Acidic and basic side chains lie among nonpolar ones on this largely helical site of RNA polymerase subunit sigma-70 from the Terrabacteria group. A binder has to cover that mixed surface while making up for the water it strips from the charges. All structures and binding outcomes here come from computation, and none has been measured.

The target, possibly a single domain of the protein: MARHMTNEKIEKLGEYLKKYTTIKRMIKHDEKLLEDYYGLTGVNYDKVIVNPTNKFHSDTENQTISKIDIENRLFNNKKQLKRIDLALDILDDEARRIIVDYYIHDLGWIVIARKVGTSDRNCRRIRDEAMIQIHEAFYAERLDMKTGHAQIALDAVMV

The starting nanobody: QVQLQESGGGLVQAGGSLRLSCAASGSKKTFSRMGWYRQAPGKQRELVAHSYARFLTNYADSVKGRFTISRDNAKNTVYLQMNSLKPEDTAVYYCNARLFTVDAPIETYWGQGTQVTVSS

Numbering runs sequentially along each chain, with no antibody scheme. The nanobody starts with CDR2 against the target's Ile90, Asp144 and a loop around Ile152. CDR3 reaches from target Asp85 and Asp89 toward His105, and Ser32 of CDR1 hydrogen-bonds to Asp89. Each trial alters the working design, the best so far, and is compared with it.

In the Ala53Trp/Phe100Asp variant, predicted recognition of the target is far poorer than in the starting design. Ala53 in CDR2 has no steady contact, while Phe100 in CDR3 lies against target Asp85, Leu88, Asp89 and Arg96. The variant yields no reliable pose. Added bulk at 53 or a new charge at 100 could be responsible, and this trial cannot separate them.

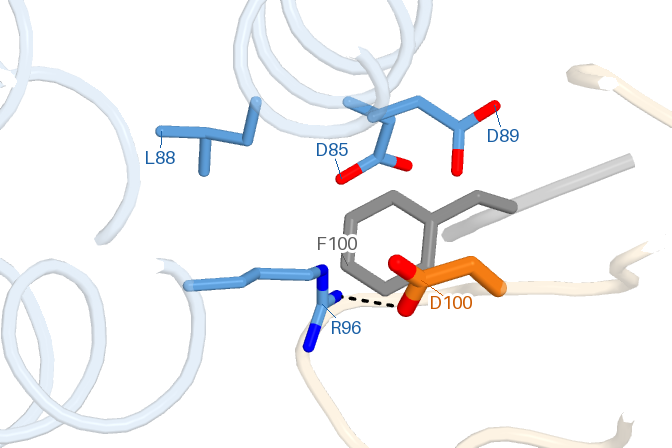
Phe100Asp by target Asp85, Leu88, Asp89 and Arg96, with the old side chain gray, the new one orange and target residues blue. Only one of the repeated predictions is pictured each time, with dashes for its possible hydrogen bonds; a bond that most other predictions lack is treated as absent in the text.

Computed against the working design, Arg98Ala comes out strongly negative for binding. This CDR3 arginine forms a salt bridge with target Asp89, despite sitting near the like charge of Arg96. With alanine, no dependable pose emerges, which suggests that the bridge is worth more than the repulsion costs.

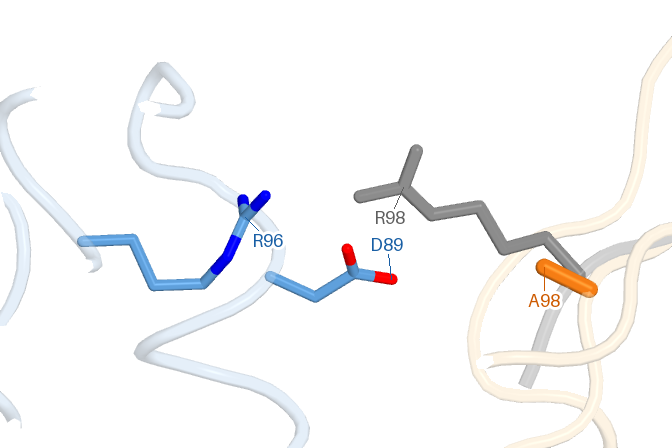
Arg98Ala laid onto the earlier pose, with target Asp89 and Arg96.

With Asp103Glu in place, the modelled binder appears to underperform the working design. Asp103 in CDR3 hydrogen-bonds to target His105 and rests against it, whereas glutamate lies against Lys24 instead. Elsewhere, binder Tyr52, Arg98 and Thr101 gain contacts, while Leu56 leaves target Ile90. The charge is unchanged, so the extra methylene probably spoils the fit to the histidine.

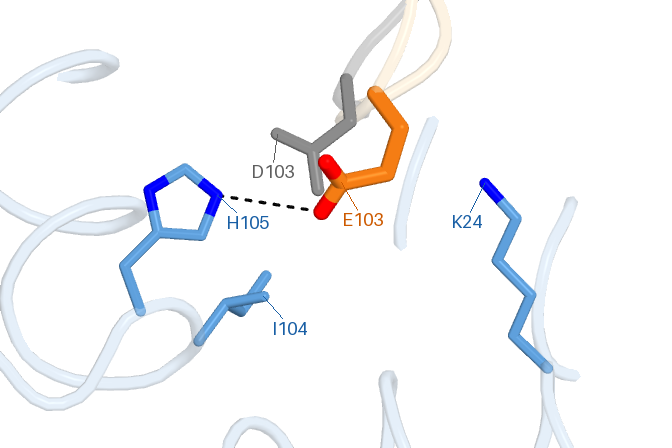
Asp103Glu with target Lys24, Ile104 and His105.

The predicted effect of Phe55Arg/Asp103Glu on binding is highly unfavorable. Phe55 in CDR2 covers target Ala140, Glu141 and Asp144, and its backbone pairs with that of Ile152. Arginine might seem suited to those acids, but the variant cannot be placed with confidence. Asp103Glu alone does less harm, so replacing the ring likely adds to the damage.

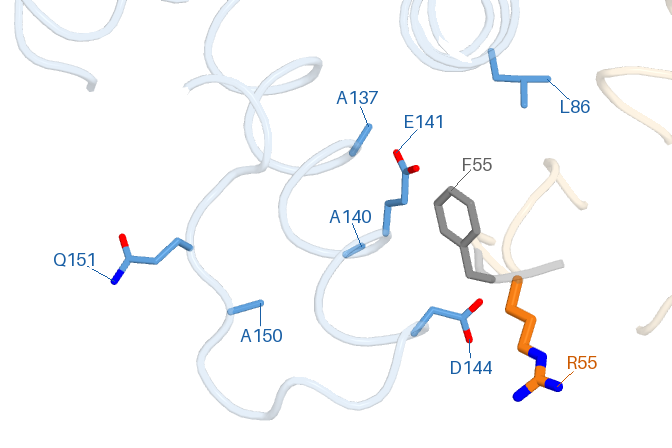
Phe55Arg with target residues including Ala140, Glu141 and Asp144.

Asp103Pro makes predicted binding much weaker, and leaves the pose unresolved. Proline cannot reproduce the carboxylate's hydrogen bond to target His105, and it also restricts the CDR3 backbone. Together with the glutamate result, this points to a need for aspartate's particular reach and chemistry.

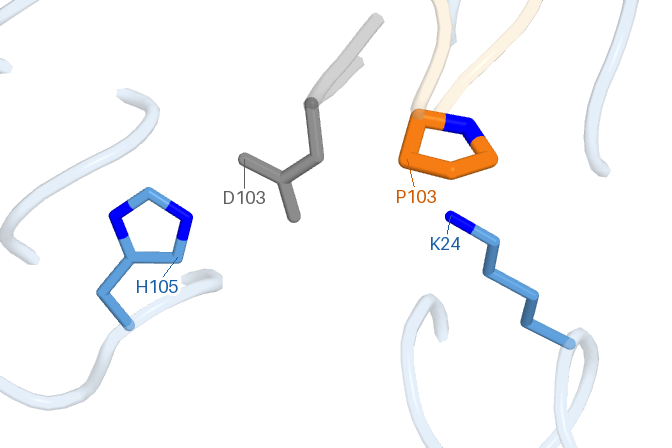
Asp103Pro laid onto the earlier pose, with target Lys24 and His105.

In the Arg54Phe/Thr101Pro variant, computed recognition is about equal to that of the working design. Arg54 in CDR2 has a salt bridge to target Asp144 and a backbone hydrogen bond to Gln151. Phenylalanine instead settles among Leu86, Ala87, Ile90, Ala137, Phe138 and Glu141, a mostly nonpolar pocket. Proline in CDR3, like the threonine before it, only grazes the target.

The pose shifts, and binder Phe100 loses target Asp85 and Leu88 while gaining a backbone hydrogen bond to Arg96. Gains and losses may cancel, and neither swap is kept.

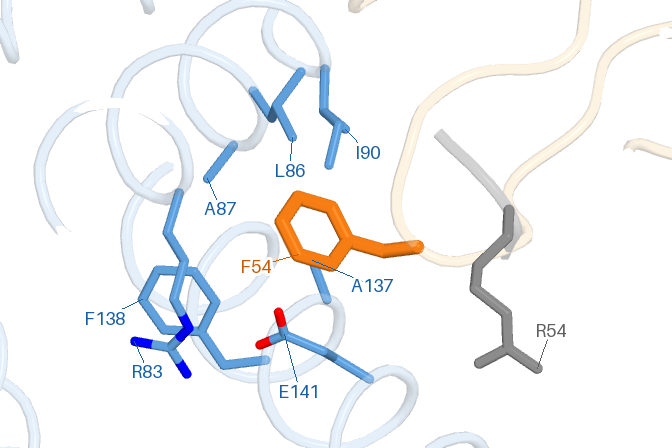
Arg54Phe, with the old binder laid onto the new pose, among target residues including Leu86, Ile90 and Phe138.

Set against the working design, Arg33Asn/Val102Phe computes as strongly negative for binding. Arg33 in CDR1 only brushes target Asp89. Val102 in CDR3 fits against Tyr20 and Ile104, with a backbone hydrogen bond to Asp85. No trustworthy pose remains. A ring may be too large for the valine's niche, though losing a positive charge near Asp89 could also matter.

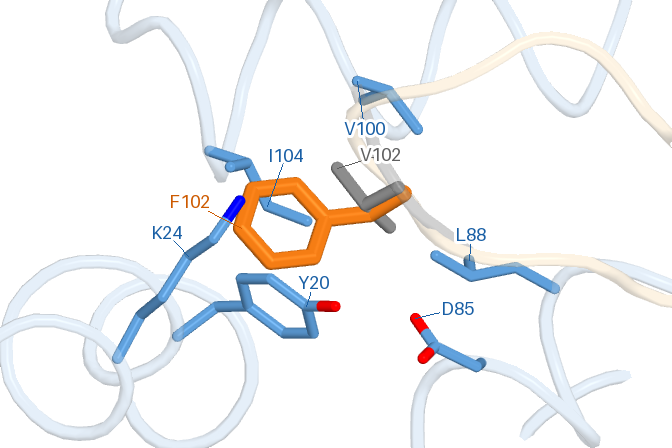
Val102Phe laid onto the earlier pose, with target residues including Tyr20, Asp85 and Ile104.

With Phe100Asp alone, the binder is predicted to fall far short of the working design, again without a credible pose. The swap removes the ring from target Leu88 and Arg96 and brings a carboxylate toward Asp85 and Asp89, where repulsion is likely. This suffices to explain the first trial, leaving the effect of Ala53Trp unknown.

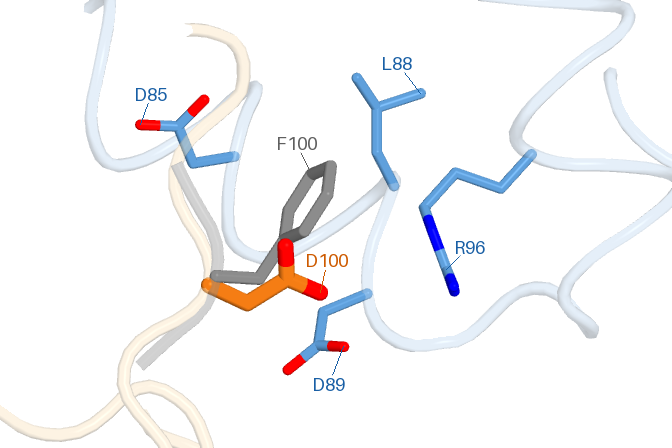
Phe100Asp laid onto the earlier pose, with target Asp85, Leu88, Asp89 and Arg96.

For Phe55Gly, the modelled effect on binding is unfavorable. Glycine gives up the ring's contacts and the backbone pairing with target Ile152, and merely skims Gln151 and Leu154. The pose moves, binder Arg54 trades target Asp144 for Glu141, and binder Asp103 no longer rests against His105. The ring seems to help hold the whole nanobody in position.

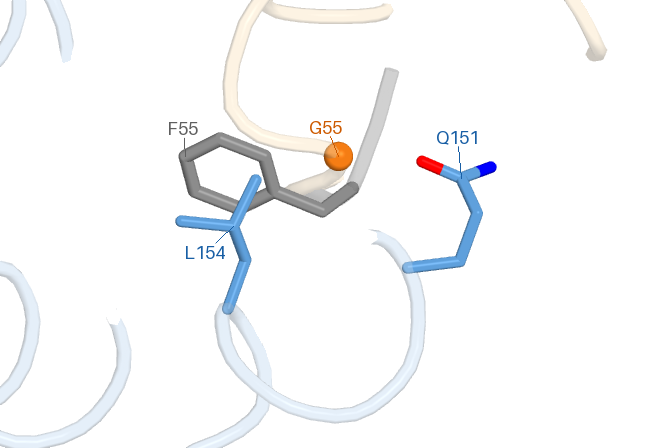
Phe55Gly, with the old binder laid onto the new pose, by target Gln151 and Leu154.

Phe100Tyr/Thr101Val makes predicted binding stronger. Tyrosine keeps the ring's contacts with target Asp85, Leu88, Asp89 and Arg96, adding a hydroxyl that may suit these polar surroundings, although no new hydrogen bond appears. Valine sits against Asp85, which threonine hardly reached, and binder Tyr52 gains target Leu154. Closer packing is a plausible explanation, but neither swap can be credited alone. Both enter the working design.

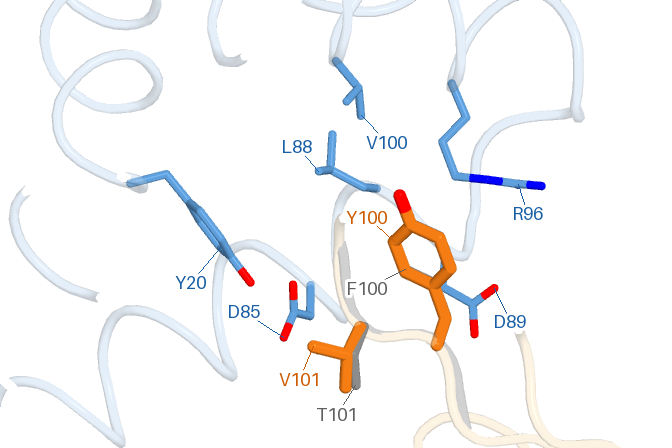
Phe100Tyr/Thr101Val with target residues including Asp85, Leu88, Asp89 and Arg96.

In the Tyr59Thr/Tyr100His variant, predicted recognition is poorer than in the new working design. CDR2 position 59 loses a faint contact with target Gln151. Histidine hydrogen-bonds to Arg96 and lies against it, but no longer covers Asp85, Leu88 or Asp89. Binder Arg98 gains a salt bridge to target Asp93, while Phe55 and Asn58 each lose a contact. The new polar bonds apparently do not repay the lost packing, whichever swap is responsible.

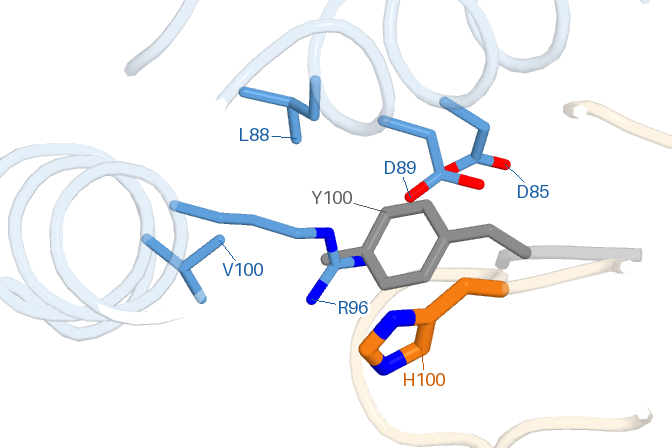
Tyr100His with target residues including Asp85, Leu88, Asp89 and Arg96.

Arg54Lys, computed against the working design, is negative for binding. Lysine preserves the salt bridge to target Asp144, yet binder Leu56 loses target Ile152 and binder Asn58 loses Leu154. Keeping the charge is evidently not enough, and the cost may lie in a looser fit of CDR2 against the target loop.

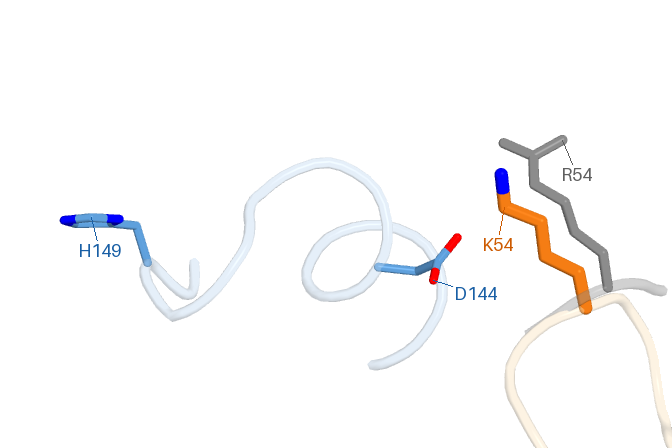
Arg54Lys with target Asp144 and His149.

With Asn58Ile/Tyr100Pro in place, the binder is expected to underperform the working design by a wide margin. Asn58 in CDR2 touches target Leu154, and Tyr100 spans the patch from Asp85 to Arg96. The variant has no well-defined pose. Proline removes the aromatic face and constrains CDR3, making it the likelier cause, but the isoleucine is not tested separately.

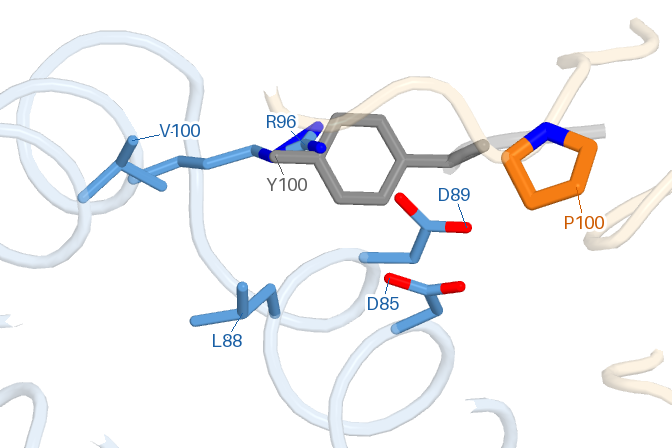
Tyr100Pro with target residues including Asp85, Leu88, Asp89 and Arg96.

The computed effect of Phe55Ser/Tyr100Phe on binding is unfavorable. Phenylalanine at 100 retains the tyrosine's partners, whereas serine at 55 makes no lasting contact where the ring covered target Leu86, Ala140, Glu141 and Asp144. The pose shifts, binder Arg54 pairs with target Glu141, and binder Leu56 and Thr57 lose their contacts with Ile152. The resemblance to Phe55Gly implicates the serine, without ruling out a cost from the missing hydroxyl at 100.

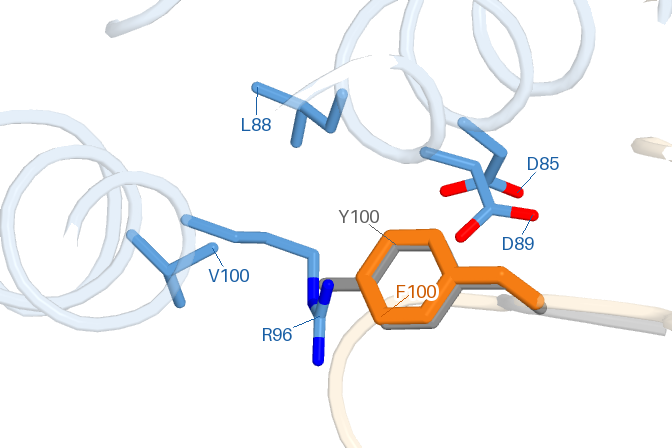
Tyr100Phe with target residues including Asp85, Leu88, Asp89 and Arg96.

Tyr52Asn makes modelled binding much weaker, and no convincing pose is found. This CDR2 tyrosine lies across target Leu86, Ile90 and Leu154. A short polar amide probably cannot cover that hydrophobic surface.

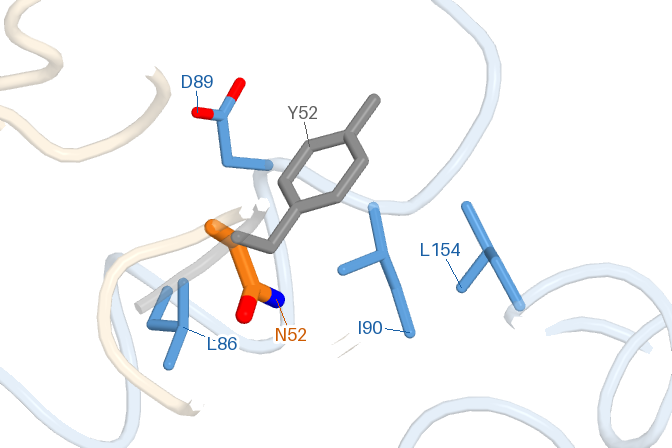
Tyr52Asn laid onto the earlier pose, with target Leu86, Asp89, Ile90 and Leu154.

In the Arg54Phe variant, predicted recognition improves over the working design. The salt bridge to target Asp144 goes, and the ring nestles among Arg83, Leu86, Ala87, Ile90, Ala137, Phe138 and Glu141. Binder Arg98 adds a bridge to target Asp93, while Phe55 lets go of Ala140 and Glu141, and Asn58 of Leu154. Burying the ring appears to outweigh these losses. The earlier tie involved Pro101 and Phe100, so either difference may have masked the benefit. The swap is kept.

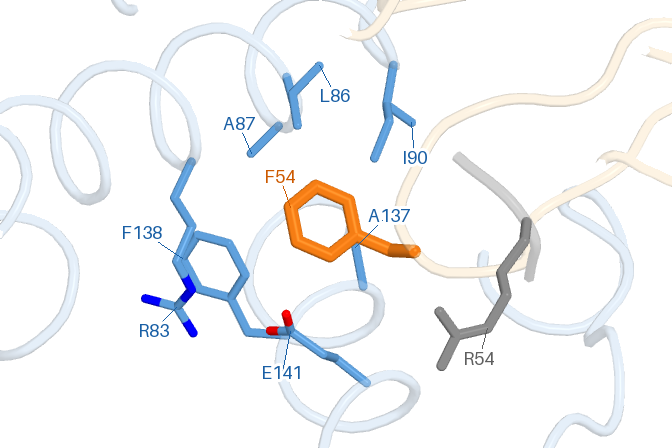
Arg54Phe, with the old binder laid onto the new pose, among target residues including Arg83, Leu86, Ile90 and Phe138.

The best design overall carries Arg54Phe/Phe100Tyr/Thr101Val. It is predicted to bind far better than the starting nanobody, with a confidently modelled interface.

Its sequence: QVQLQESGGGLVQAGGSLRLSCAASGSKKTFSRMGWYRQAPGKQRELVAHSYAFFLTNYADSVKGRFTISRDNAKNTVYLQMNSLKPEDTAVYYCNARLYVVDAPIETYWGQGTQVTVSS

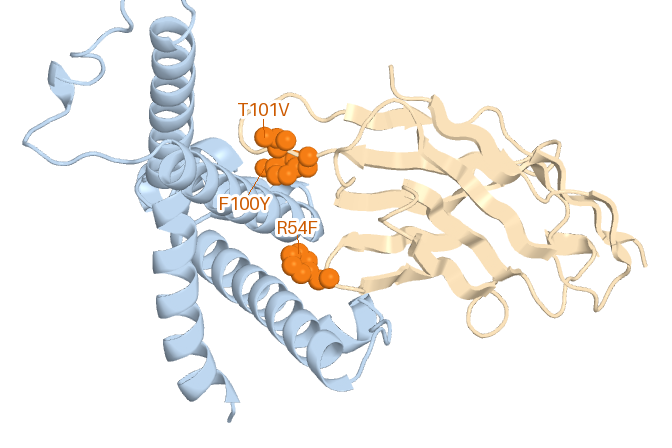
The whole final complex, target pale blue and binder pale orange, with side chains that differ from the start as orange spheres.

For this target, the predictions favor aromatic packing in CDR2. Binder Tyr52 covers target Ile90 alongside Leu56, Phe54 fills the pocket lined by Leu86, Ile90 and Phe138, and Phe55 lies against Asp144 and Gln151. In CDR3 they favor a six-membered aromatic ring at 100 over target Leu88 and Arg96, with tyrosine followed by Val101 the best combination tried. Val102 sits against target Tyr20 and Ile104, though its role is not isolated. The charges to keep are binder Arg98, facing target Asp89 and Asp93, and the short carboxylate of Asp103 at His105.

The predictions argue against an acid at 100, a small side chain at 52 or 55, lysine at 54, and glutamate or proline at 103. Proline at 100, arginine at 55 and a bulky ring at 102 are also suspect, though tested only alongside other swaps.